The starting design is an antibody Fv modelled against a bacterial DNA-binding transcriptional regulator of the MerR family. Its heavy chain lies along a highly charged helix, while its light chain reaches one end of that helix and a neighbouring patch. All structures and binding effects here are computed, and none is measured.

Target: MTIQEAARRSGLSAHTLRYYERIGLIHSVGRDGSGHRDYAEEDLQWLEFLLKLRTTGMPIADMCRYAELRRMGDHTATERMHMLELHRERVRSRIAELTQDLKVLDYKIDNYRELM

Starting design: VH: EVQLVQSGAEVKKPGESLKISCKGSGYNFEVYGIGWVRQMPGKGLEWMGMIFPGSSRIYYSEKFKVQVTISADKSISTAYLQWSSLKASDTAMYYCARVNLRSYYAMDYWGQGTLVTVSS VL: DIVMTQTPLSLSVTPGQPASISCRSSQSFPSSEDNRNLHWYLQKPGQSPQLLIYEVSKRFSGVPDRFSGSGSGTDFTLKISRVEAEDVGVYYCMQLHQTTFTFGQGTKVEIK

Predicted structure:
């Protein structure tokens, strides 16, 4: 599929897809007979996972390291798992923080209702 | 303000058990981790492991994995470091510190230390 | 496991002069411009350690701007632009590898 179709399906811009390729988040994207990028379904599945790491707050540098380890093969699987374990701790910590913030908001809203 | 207050100094004999504590206050205990650091007399710092009380997950240094048990009781905002059978080589200062996941797991606030002395 | 090597192990500095401490990791991770996994601590005489610099170059709250950190790959540096008497103590780097951390051996900073 074209870069425009890959962008549409992923929710990213074509410029962002080129940037991800330049920094190594996406590697070895094929080319068609005219030299244009030809994304495979595997490229989109990989990109979808990267977006979940990004939206849950993994730093770009860590995402790049994860992508590099993945390209090195199965012998890096333990290191990749450890990176995800620590990221999961960050996500759980953020959920706990937001849960506490929501309680504060509820308390403030209830106080304003009592003034009405 | 953030505080980590450790249990007091201990004098023990080889083979005895010990559990030392680290109580956190002034922050949400479940948002942060607690790390443990050993300093042998006249020596540098050694990272022993950490616990994330919110998830109950524990990560040990390989050196210390079979020597100590790390735990926490989040209902009282307290982490623990425990030995089932102390050795003379366990004589050291033990620090707890808060692990800040937003600072890439840096240990931002430290306890005052617990001196453990193990001698015959 | 990684080994963190600090140089020098001891440093004697005239007050007001600069100091530089190096930390080298035994394990290289190819990375772009952004390393986040190295932190610096100071242990003043008779005190608990304190966080000084986190994520290579970020000063912790209350740390004077005469302290700066830099580096990438396997080589990291802590600089003190003008050493003061209160800066004496042992400086440690610490790096995350997978789920565990390793301290350097420490660098003792003294005043001449």
């Amino acid at each position: 599929m074209t870069i425009q179709e890959a962008a549409r399906r992923s929710g990213l811009s074509a410029h962002t897809l080129r940037y991800y390729e330049r920094i190594g988040l996406i590697h070895s994207v094929g080319r068609d007979g005219s030299g244009h990028r030809d994304y495979a379904e595997e490229d989109l599945q990989w990109l979808e996972f990267l977006l979940k790491l990004r939206t849950t707050g993994m730093p770009i540098a860590d995402m790049c390291r994860y992508a590099e380890l993945r390209r090195m093969g199965d012998h890096t699987a333990t290191e990749r798992m450890h990176m995800l374990e620590l990221h999961r701790e960050r996500v759980r910590s953020r959920i706990a923080e937001l849960t506490q913030d929501l309680k504060v908001l509820d308390y403030k809203i209830d106080n304003y209702r009592e003034l009405m | 303000e953030v505080q980590l207050v450790q249990s007091g100094a201990e004098v023990k004999k080889p083979g005895e058990s010990l559990k030392i504590s680290c109580k956190g206050s002034g922050y949400n205990f479940e948002v942060y981790g607690i790390g443990w650091v050993r300093q042998m007399p006249g020596k540098g710092l050694e990272w022993m492991g950490m616990i994330f009380p919110g998830s109950s997950r524990i990560y040990y240094s390989e050196k210390f994995k079979v020597q100590v048990t790390i735990s926490a009781d989040k209902s009282i905002s307290t982490a623990y470091l425990q030995w089932s059978s102390l050795k003379a080589s366990d004589t050291a200062m033990y620090y707890c510190a808060r692990v800040n996941l937003r600072s890439y797991y840096a240990m931002d606030y430290w306890g005052q230390g617990t001196l453990v002395t193990v001698s015959s | 496991d990684i080994v963190m090597t600090q140089t020098p192990l001891s440093l004697s500095v005239t007050p007001g002069q600069p100091a530089s401490i190096s930390c080298r990791s035994s394990q290289s991770f190819p990375s772009s411009e952004d390393n986040r996994n190295l932190h610096w601590y100071l242990q003043k005489p008779g005190q608990s350690p304190q966080l000084l610099i986190y994520e290579v170059s970020k000063r912790f709250s209350g740390v004077p701007d005469r302290f700066s950190g830099s580096g990438s790959g396997t080589d990291f540096t802590l600089k003190i632009s003008r050493v003061e008497a209160e800066d004496v103590g042992v400086y440690y780097c610490m790096q995350l590898h997978q789920t565990t951390f390793t301290f350097g051996q420490g660098t003792k900073v003294e005043i001449k």

Numbering is sequential along each chain. Binder residues are marked heavy or light, and unmarked residues are the target's. Heavy F52, S55, R57 and Y59 surround E89, heavy R102 forms a salt bridge with E97, and both chains help cover L86. Each mutant is compared with the parent, meaning the best design so far.

What does heavy R57→L + light L96→I + light T99→S do? Predicted affinity is about level, so the parent stays. Leucine removes a positive charge near R88 and R92 and rests against E85 and E89, but both edited light residues lose L86 as the pose shifts. Gains and losses may cancel.

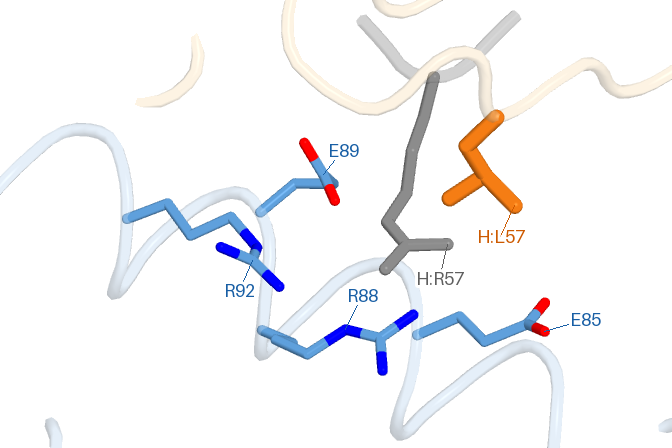
Heavy R57→L, with the old side chain gray, the new one orange, and target E85, R88, E89 and R92 blue. Each close-up shows one of several predicted models, with close polar atoms joined by dashes; the text follows the consensus of the predictions, so the two can differ.

How about heavy R57→L + heavy L101→P + light Q98→E? Predicted affinity rises, and this becomes the parent. Leucine again removes the charge near R92, which hydrogen-bonds to heavy S55 in a shifted pose. Proline gives up a backbone hydrogen bond to R90 but adds contact with S93 and may stiffen its loop. The glutamate looks less helpful, losing H82 and sitting beside acidic E79.

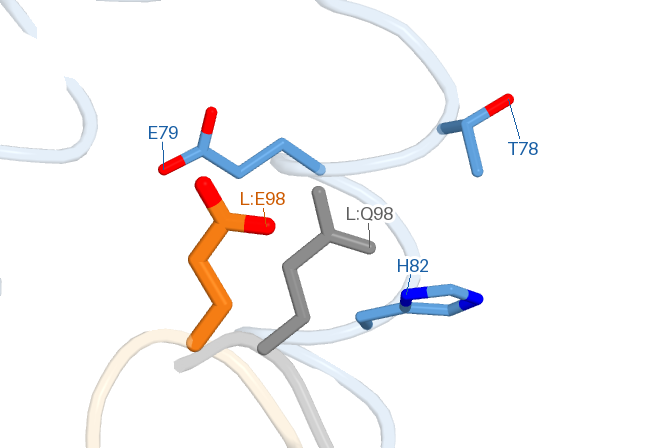
Light Q98→E beside target T78, E79 and H82.

Does light S32→F matter? It is predicted to be tolerated, and is not kept. Serine touches A61, and the ring reaches C64 as well, with no evident benefit.

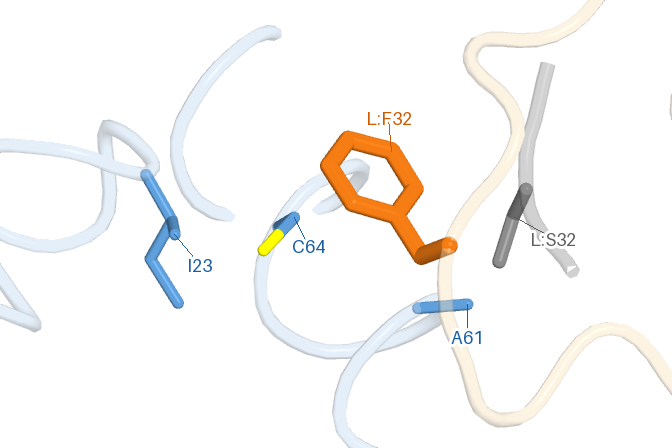
Light S32→F with target I23, A61 and C64.

What follows from heavy Y105→K + light R36→Y? The pair is predicted to destabilize the complex. Lysine still lies against L86 but loses tyrosine's hydrogen bond to that residue's backbone. The new light tyrosine lacks arginine's contact with P59, and heavy Y104 lets go of D62. Either edit could be responsible.

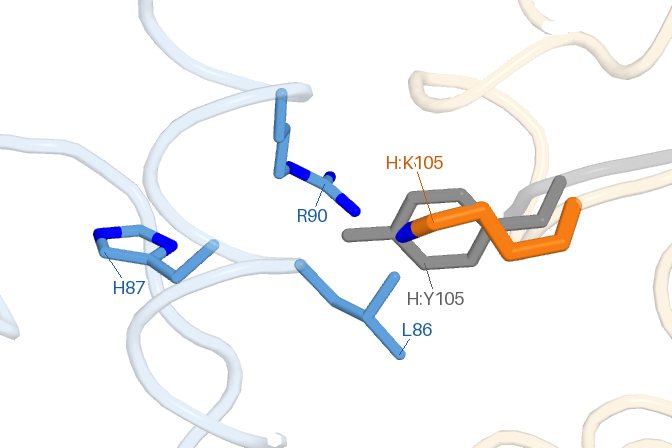
Heavy Y105→K near target L86, H87 and R90.

And heavy P101→L + heavy R102→N? Predicted affinity falls. Leucine recovers the backbone bond to R90. However, arginine's reach along S93 and R94 and its salt bridge to E97 give way to asparagine's neutral hydrogen bond with E97, plausibly a poor exchange.

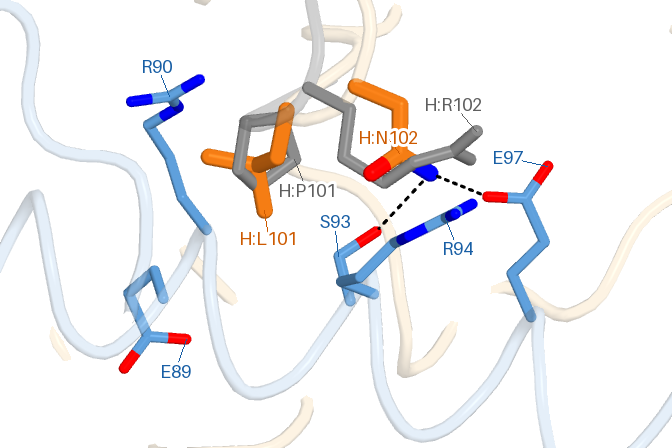
Heavy P101→L + heavy R102→N along target E89, R90, S93, R94 and E97.

How does heavy P101→L + light D34→G + light E98→A fare? It is predicted to be severely damaging. The R90 backbone bond returns and alanine removes the negative charge beside E79, although heavy S55 loses R92. The contacts hardly explain so large a drop. Removing a proline and adding a glycine may leave two loops too flexible.

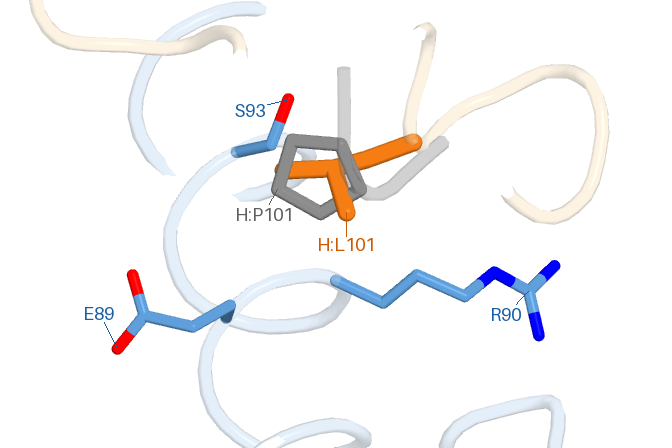
Heavy P101→L against target E89, R90 and S93.

What if the only edit is light E98→F? Predicted affinity hardly moves, and the parent stays. The ring replaces an acid beside E79 and adds contact with R65 and M83, so covering more surface here seems insufficient.

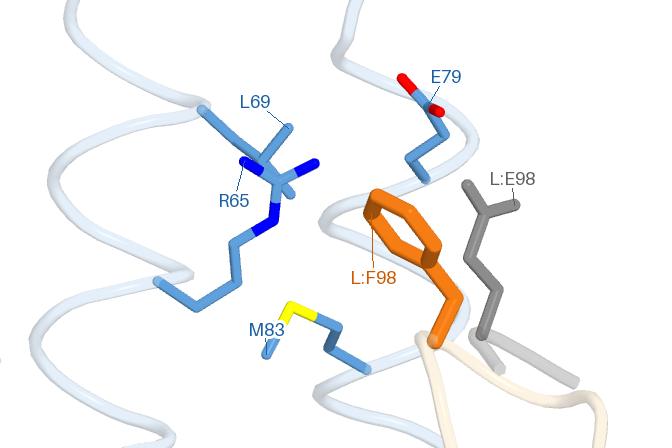
Light E98→F among target R65, L69, E79 and M83.

What comes of heavy Y32→R + heavy P101→E + heavy Y104→E? The trio is predicted to destabilize the complex, despite new salt bridges from heavy R32 to E97 and heavy E104 to R90. Heavy E101 puts an acid next to E89, and tyrosine's hydrogen bond and contact with D62 disappear. These costs may outweigh the new charge pairs.

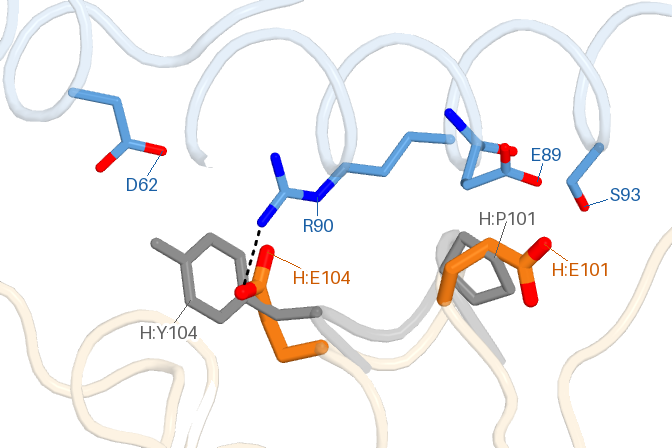
Heavy P101→E + heavy Y104→E with target D62, E89, R90 and S93.

Where does heavy S55→D + heavy R102→D lead? Predicted affinity falls steeply, and the mutant cannot be placed reliably on the target. In the parent, the serine bonds to E89 and R92, and the arginine pairs with E97. Both aspartates would therefore face glutamates, making repulsion a likely cause.

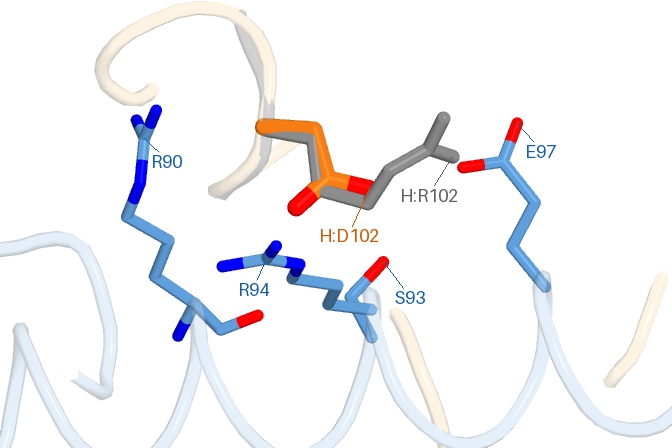
Heavy R102→D, laid onto the parent's pose, with target R90, S93, R94 and E97.

What is the effect of light D34→P? It is predicted to be advantageous and is carried forward. Aspartate only grazes P59, I60 and A61, and proline just brushes A61, but neighbouring light E33 now settles against I60 and A61. Proline probably acts by shaping the loop.

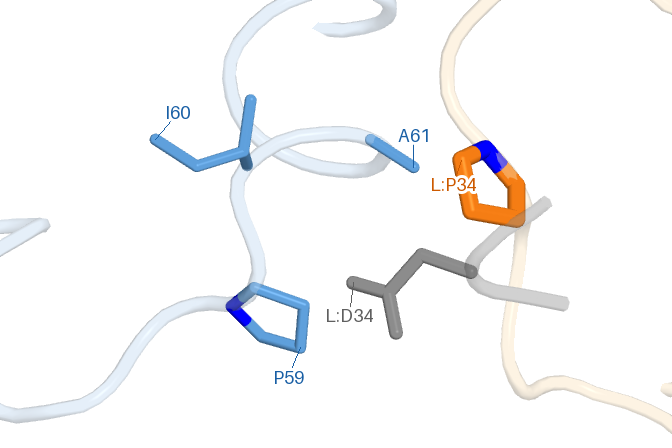
Light D34→P beside target P59, I60 and A61.

How does light R36→P + light E98→R compare? The pair is predicted to stabilize the complex and gives the new parent. Proline meets P59, where this parent's arginine has no lasting contact, and light N35 gains A61. Light R98 turns a like-charge pairing with E79 into a salt bridge, though it lies near positive R65. Loop shape and charge matching may both contribute.

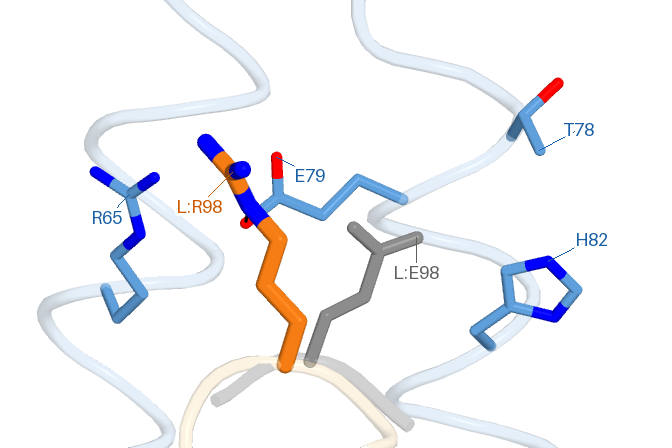
Light E98→R with target R65, T78, E79 and H82.

What happens with heavy L57→R alone? Predicted affinity falls. Arginine exchanges leucine's snug contact with E85 and E89 for a salt bridge to E85 and a hydrogen bond to H82. Meanwhile, heavy S55 loses R92 and heavy Y59 loses H82, suggesting that the long, charged side chain unsettles its neighbours.

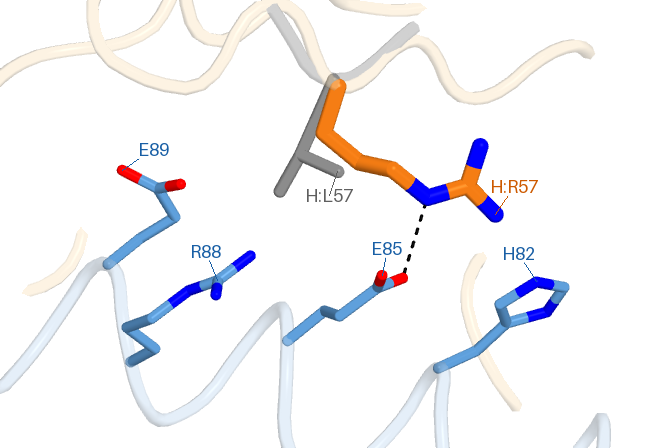
Heavy L57→R near target H82, E85, R88 and E89.

Does light L96→F make a difference? It is predicted to be tolerated, with no clear gain, so leucine stays. The larger ring reaches L86, which leucine does not in this parent, but heavy-chain aromatics already cover that residue and may leave little to add.

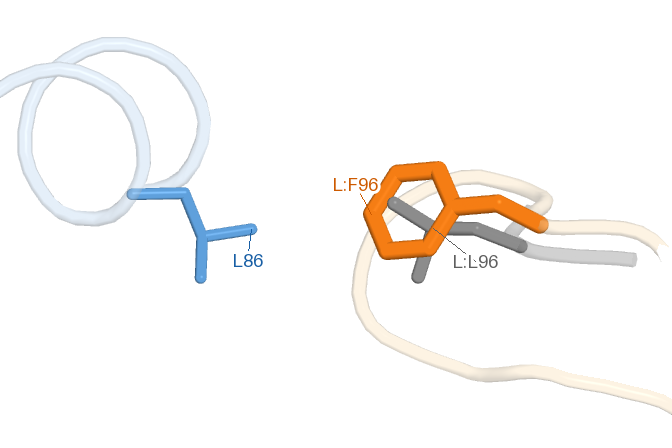
Light L96→F beside target L86.

What about heavy Y32→F + heavy L57→K + heavy Y104→F? Together they are predicted to be damaging. Heavy F32 loses only a marginal contact with S93. Lysine pairs with E85 but approaches positive R88, and heavy Y59 loses its own bond to E85. Without a hydroxyl, heavy F104 gives up D62 and lies against P59 and R90. Any of the three edits could contribute.

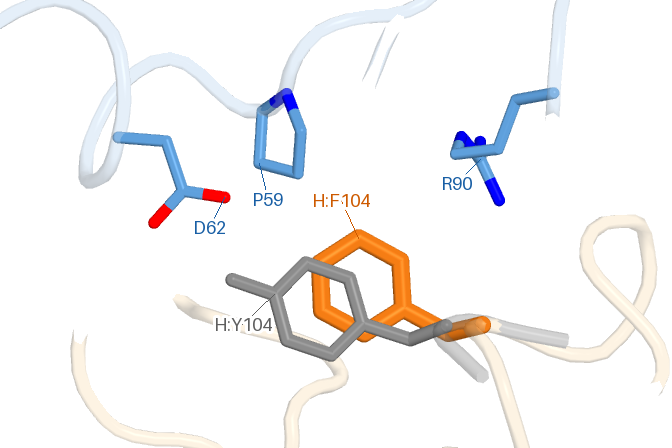
Heavy Y104→F with target P59, D62 and R90.

How does the complex respond to heavy F52→R + light P30→R? Predicted affinity falls sharply, and the binder adopts a different pose. The ring that covered L86 and E89 is gone, and its replacement pairs with E68, near R71. The light residue stays peripheral, skimming D74 instead of E68. Loss of the central hydrophobic contact is a plausible cause.

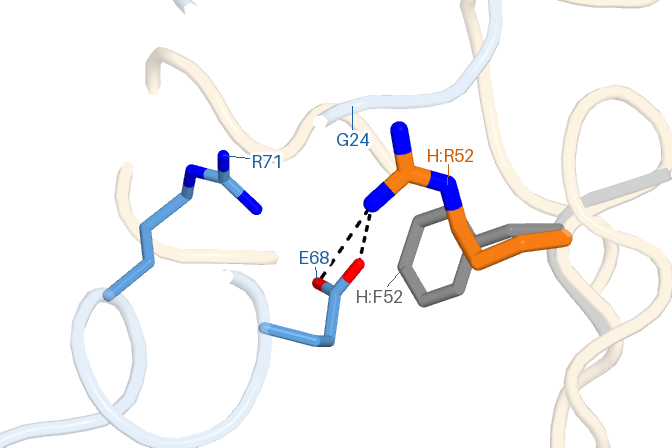
Heavy F52→R with target G24, E68 and R71, the parent laid onto the mutant's pose.

The best design overall is the start with heavy R57→L + heavy L101→P + light D34→P + light R36→P + light Q98→R. Its predicted affinity is far higher than the start's, and its interface is modelled with confidence.

Best design: VH: EVQLVQSGAEVKKPGESLKISCKGSGYNFEVYGIGWVRQMPGKGLEWMGMIFPGSSLIYYSEKFKVQVTISADKSISTAYLQWSSLKASDTAMYYCARVNPRSYYAMDYWGQGTLVTVSS VL: DIVMTQTPLSLSVTPGQPASISCRSSQSFPSSEPNPNLHWYLQKPGQSPQLLIYEVSKRFSGVPDRFSGSGSGTDFTLKISRVEAEDVGVYYCMQLHRTTFTFGQGTKVEIK

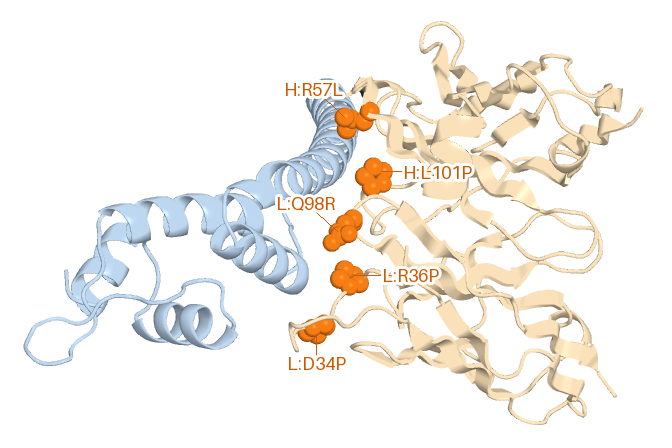
The whole final complex, with the target pale blue, the binder pale orange, and side chains that differ from the start as orange spheres.

Against this target, the predictions favor aromatic cover for L86, from heavy F52, Y59 and Y105, with an uncharged heavy L57 against E85 and E89. Around that core they favor specific polar partners: heavy S55 for E89 and R92, the hydroxyl of heavy Y104 for D62, heavy R102 for E97, and light R98 for E79. Proline suits light position 34, and appears to suit light 36 and heavy 101, although those, like most positions here, change only alongside other edits.

Extra aromatic bulk at light 32, 96 or 98 brings no clear predicted gain. The things to avoid appear to be acids facing E89 or E97, positive charge at heavy 52 or 57, and new salt bridges that come at the cost of existing packing and hydrogen bonds.